Engineer: The target is a DUF503 domain-containing protein from a Marinimicrobia bacterium: MAVGILHLELRLLSPRSLKEKRSILKPLKNYLQKTHGVSVAEVEHQDSWQLTGLEIALVSNDRSFLQTALSQLSRSLENKFPVMLSREQVELR

The starting nanobody, numbered sequentially along its chain, is: EVQLVESGGGLVQAGESLRLSCAASGSIFNIKYMGWYRQPPGKQREGVAAINSDDRTIYAESVKGRFAISKANAKNTVYLQMNSLRPEDTAVYYCKVLGSEGAYWGQGTQVTVSS

Analyst: All structures and binding effects here are computed, not measured.

Engineer: The first trial is Y33K, in CDR1. How well does the nanobody bind afterwards?

Analyst: Probably less well. Its Y33 rests against target L13 and P82 and hydrogen-bonds to the V83 backbone. Lysine yields no reliable pose, perhaps because a charge suits this nonpolar patch poorly.

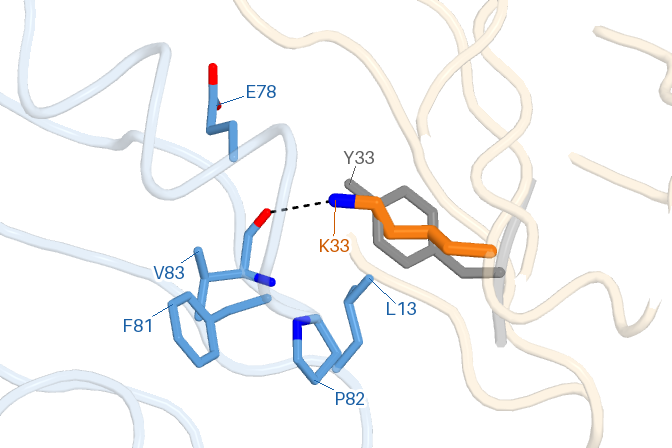
Y33K near target L13, E78, F81, P82 and V83, with the old side chain gray, the new one orange and target residues blue. Here and below, any dashes link polar atoms that lie close in one sampled model; the text goes by what most predictions agree on, which may be fewer bonds.

Engineer: Can Y33M be regarded as beneficial?

Analyst: Yes, the predicted gain is large. Methionine gives up the hydrogen bond but keeps target L13 and P82, while the binder's N52 takes over from its A50 against L13. A flexible, uncharged side chain seems to fit best. This becomes the parent.

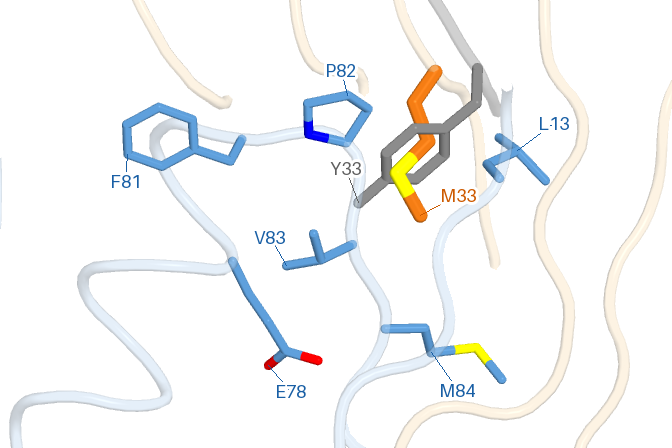
Y33M with target L13, E78, F81, P82, V83 and M84.

Engineer: Is R56S, in CDR2, beneficial, detrimental or neutral?

Analyst: Detrimental, by prediction. Although near the like-charged target R16, the arginine hydrogen-bonds to the backbone of S14 and P15. Serine only grazes L13 and is presumably too short to substitute.

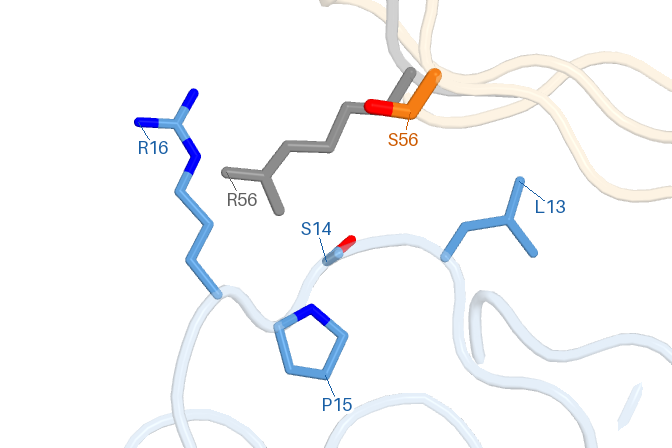
R56S with target L13, S14, P15 and R16.

Engineer: How does binding look after A103Y, in CDR3?

Analyst: Probably much weaker. Alanine sits against target N79, and their backbones share a hydrogen bond. Tyrosine keeps the contact but loses the bond, suggesting its ring is too bulky.

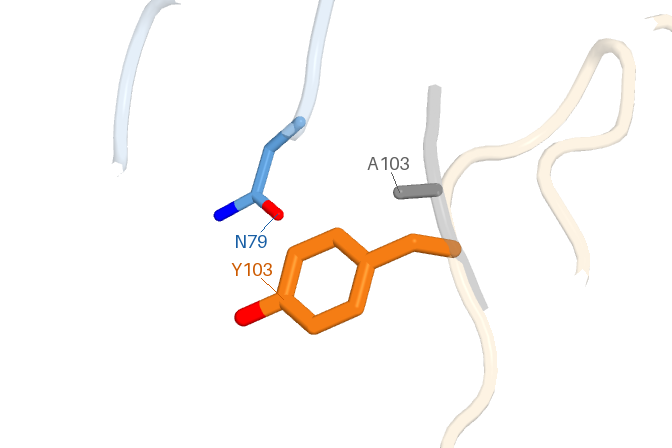
A103Y with target N79.

Engineer: Does N52Y, in CDR2, help?

Analyst: No, it is predicted to hurt badly. Asparagine lies against target L13, whereas tyrosine leaves the complex without a dependable pose. Crowding is a plausible cause.

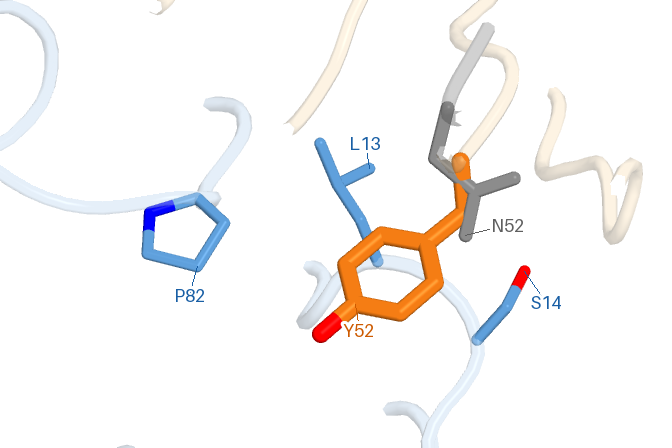
N52Y with target L13, S14 and P82.

Engineer: Which label fits L98N, in CDR3?

Analyst: Detrimental, in the model. Leucine touches target K80, F81 and P82; asparagine retains only P82, a poor partner for a polar amide. The binder's framework Y37 also shifts its hydrogen bond from target E78 to the V83 backbone.

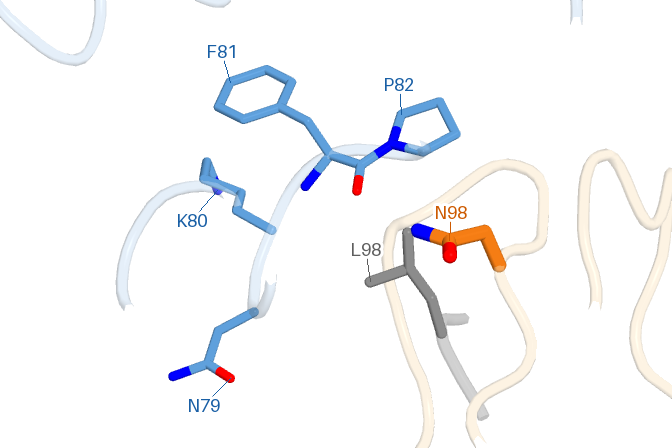
L98N with target N79, K80, F81 and P82.

Engineer: And how well does it bind with L98A?

Analyst: Probably better. Alanine also keeps only target P82, and the binder's K32 now meets S14 and P82, though its M33 loses L13 and its A103 loosens from N79. Binder Y37 switches as it does with asparagine, so that alone cannot explain the gain. A small nonpolar residue may let the nanobody settle differently. L98A joins the parent.

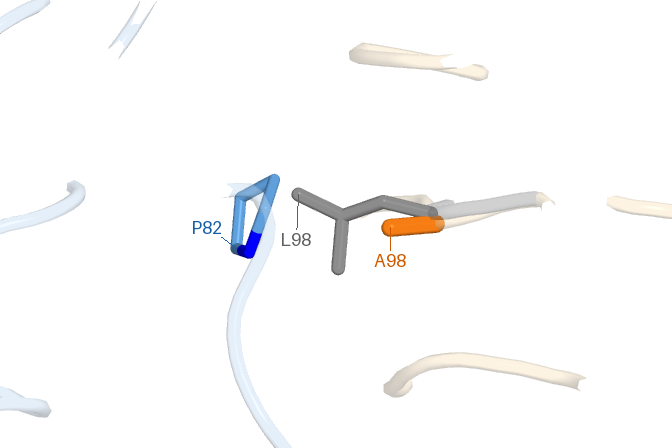
L98A with target P82, the old binder overlaid on the new pose.

Engineer: Is R56Q beneficial?

Analyst: No, weaker binding is expected. In this parent, arginine only brushes target L13, P15, R16 and Q50. Glutamine brushes just L13, and binder M33 loses target M84. Such faint contacts explain little.

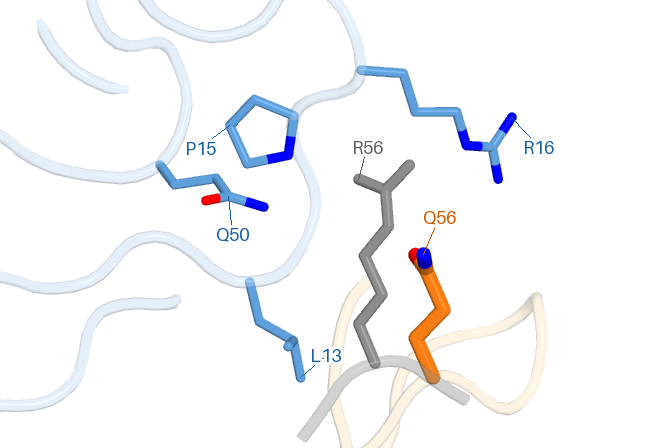
R56Q with target L13, P15, R16 and Q50.

Engineer: How would you classify F29S, in CDR1?

Analyst: Neutral, as computed. Neither side chain has lasting contact with the target. A hydrogen bond from binder S53 to target R16 disappears at no evident cost. The parent keeps F29.

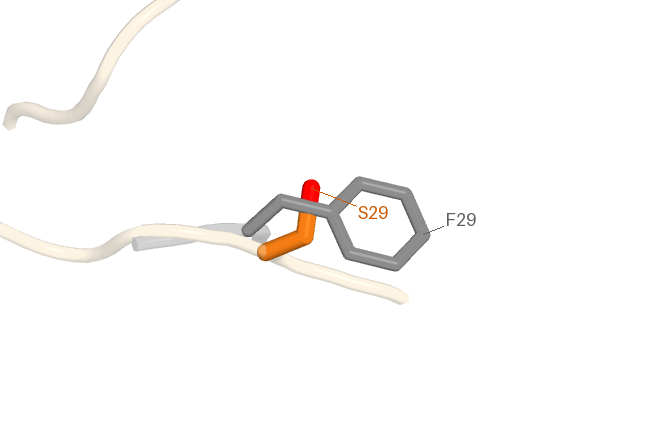
F29S, with no target residue close enough to draw.

Engineer: What happens to binding with A103V?

Analyst: It probably improves. Alanine now only skims target N79 and K80, while valine nestles against both and F81. Modest nonpolar bulk seems to fill a gap, although the unfavorable tyrosine was tried in a different parent. A103V is carried forward.

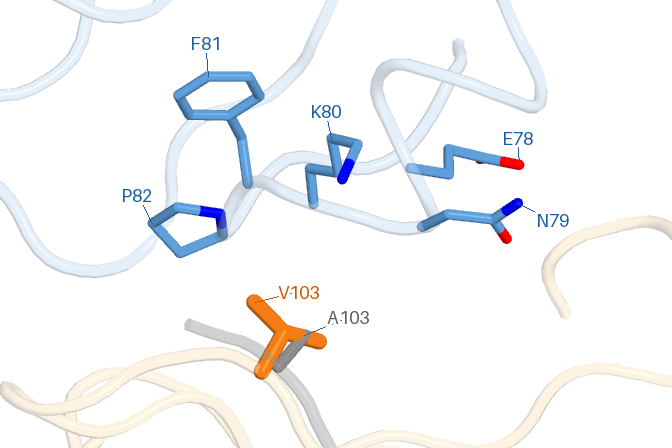
A103V with target E78, N79, K80, F81 and P82.

Engineer: Does D54E, in CDR2, bring a benefit?

Analyst: No, it is predicted to make little difference. Both acids form a salt bridge with target R16, and glutamate's extra contact with that residue adds no clear advantage. D54 stays.

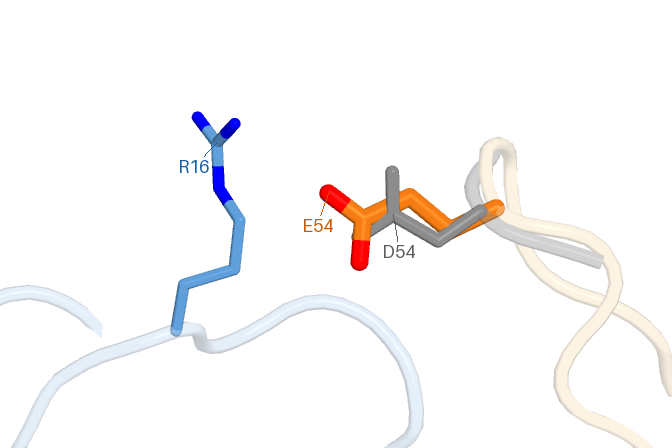
D54E with target R16.

Engineer: Is N52V favorable, unfavorable or neutral?

Analyst: Unfavorable, by prediction. Asparagine now both touches target L13 and hydrogen-bonds to its backbone; valine keeps only the touch. Binder M33 regains L13, but binder K32 and I58 lose target S14 and M84, respectively. Together with the tyrosine result, this suggests the position needs a compact polar group.

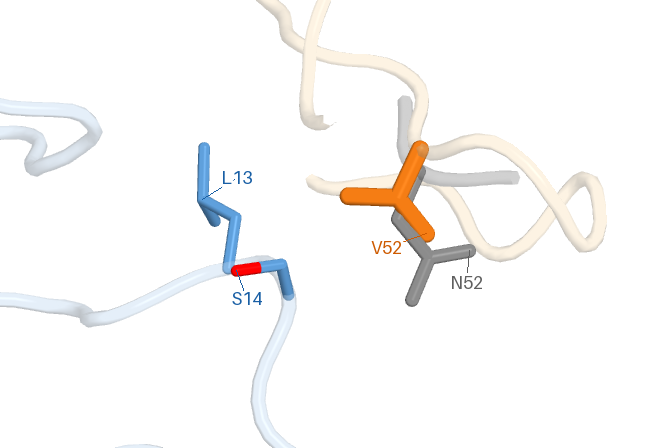
N52V with target L13 and S14.

Engineer: How well does it bind after I58Q, in CDR2?

Analyst: Probably less well. Isoleucine spans target R11, L13 and M84. Glutamine loses M84, and its amide likely suits this largely greasy surface less.

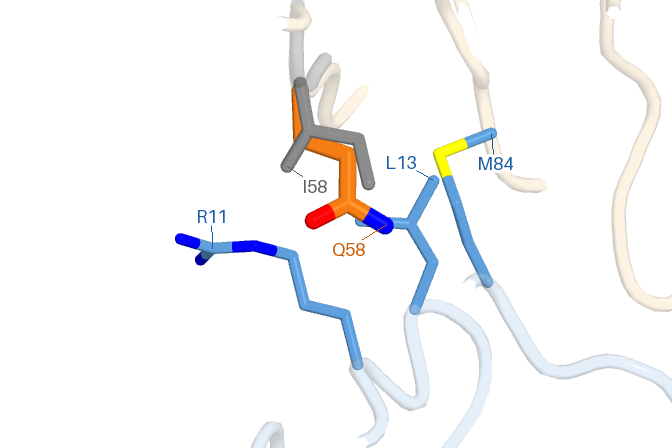
I58Q with target R11, L13 and M84.

Engineer: Is restoring leucine with A98L beneficial?

Analyst: No, it is modelled as detrimental. Leucine recovers target K80 and F81, but binder K32 loses S14, and binder Y37 leaves V83 and M84 to hydrogen-bond with E78 again. More contact at one position apparently costs a better fit elsewhere.

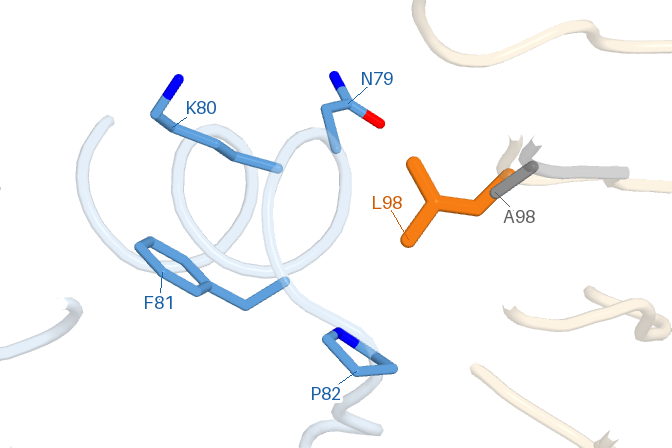
A98L with target N79, K80, F81 and P82, the old binder overlaid on the new pose.

Engineer: What label does I58Y get?

Analyst: Beneficial, in the predictions. Tyrosine meets the same target residues as isoleucine: R11, L13 and M84. The partners alone do not explain the gain, but a broad ring may cover them better. I58Y enters the parent.

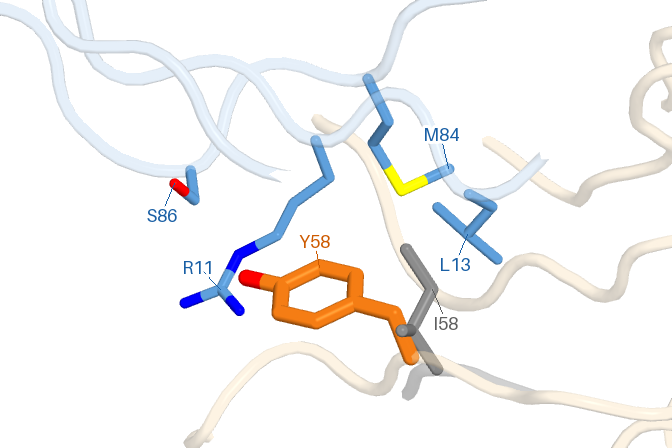
I58Y with target R11, L13, M84 and S86.

Engineer: How does binding fare with D54Q?

Analyst: It probably weakens. Glutamine touches target R16 but cannot form the salt bridge. Binder K32 also loses target P82, and binder M33 trades V83 and M84 for L13. Since glutamate is tolerated, the negative charge appears to be what matters.

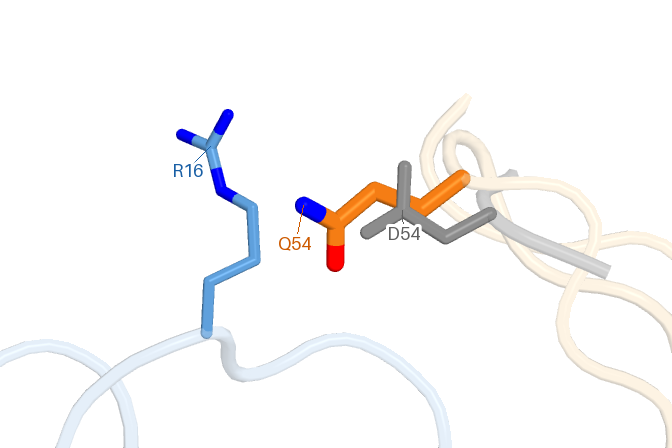
D54Q with target R16.

Engineer: Can K32H, in CDR1, count as beneficial?

Analyst: No, the predicted loss is large. Histidine keeps lysine's contacts with target S14 and P82, but binder M33 loses V83 and M84, and binder A50 also loses M84. The stiffer ring may disturb how its neighbors sit.

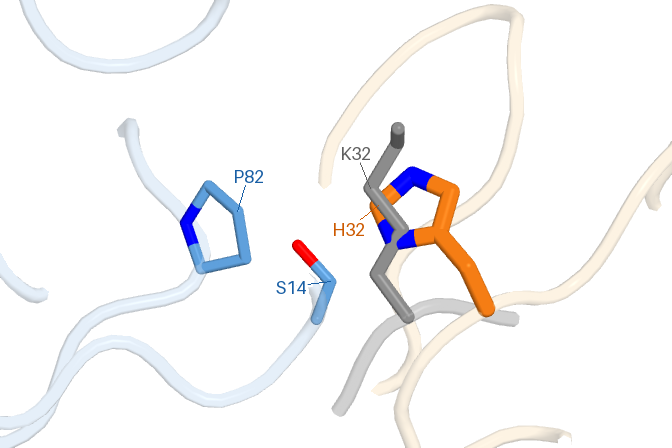
K32H with target S14 and P82.

Engineer: In the current parent, is R56Q beneficial, detrimental or neutral?

Analyst: Strongly detrimental, as computed. Arginine grazes target L13 and Q50, glutamine only Q50. Binder D54 gains contact with target R16, but binder K32 loses P82 and binder M33 loses V83 and M84. Arginine may support the pose indirectly; its own contacts do not account for so large an effect.

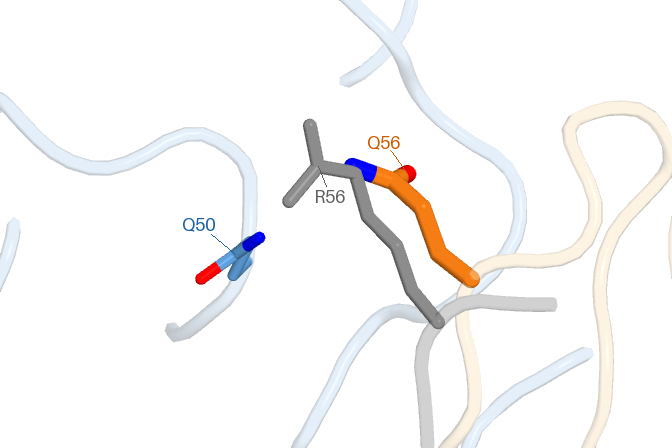
R56Q with target Q50.

Engineer: Which design is best overall?

Analyst: Y33M+I58Y+L98A+A103V, predicted to bind far better than the start, with a confidently modelled interface. Its sequence is: EVQLVESGGGLVQAGESLRLSCAASGSIFNIKMMGWYRQPPGKQREGVAAINSDDRTYYAESVKGRFAISKANAKNTVYLQMNSLRPEDTAVYYCKVAGSEGVYWGQGTQVTVSS

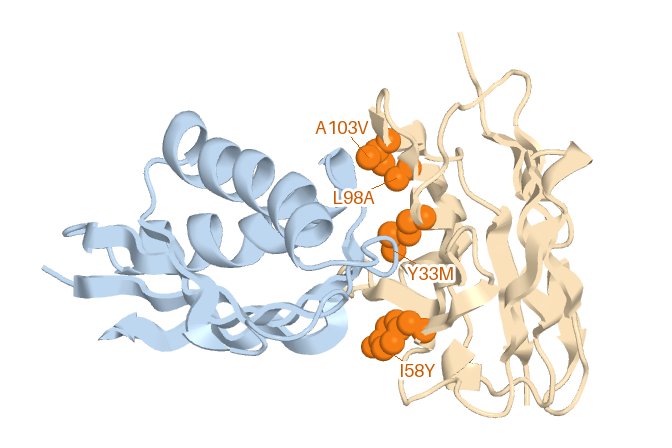
The whole final complex, with the target pale blue, the binder pale orange and side chains that differ from the start as orange spheres.

Engineer: What does this target want from a binder?

Analyst: The predictions favor nonpolar cover over target L13, P82 and M84: a flexible methionine at binder position 33, an aromatic ring at 58 and a small alanine at 98. A compact valine at 103 suits target N79, K80 and F81.

Around that core, they favor an acid at binder 54 facing target R16, asparagine at 52 bonding to the L13 backbone, and keeping K32 and R56. The binder's Y37, Q44, R45, K96 and W105 add hydrogen bonds along the target's R75 to V83 stretch, though no trial replaces them.

They argue against lysine at binder 33, polar amides at 58 or 98, leucine at 98, tyrosine at 52 or 103, histidine at 32, and removing the charge at 54 or 56.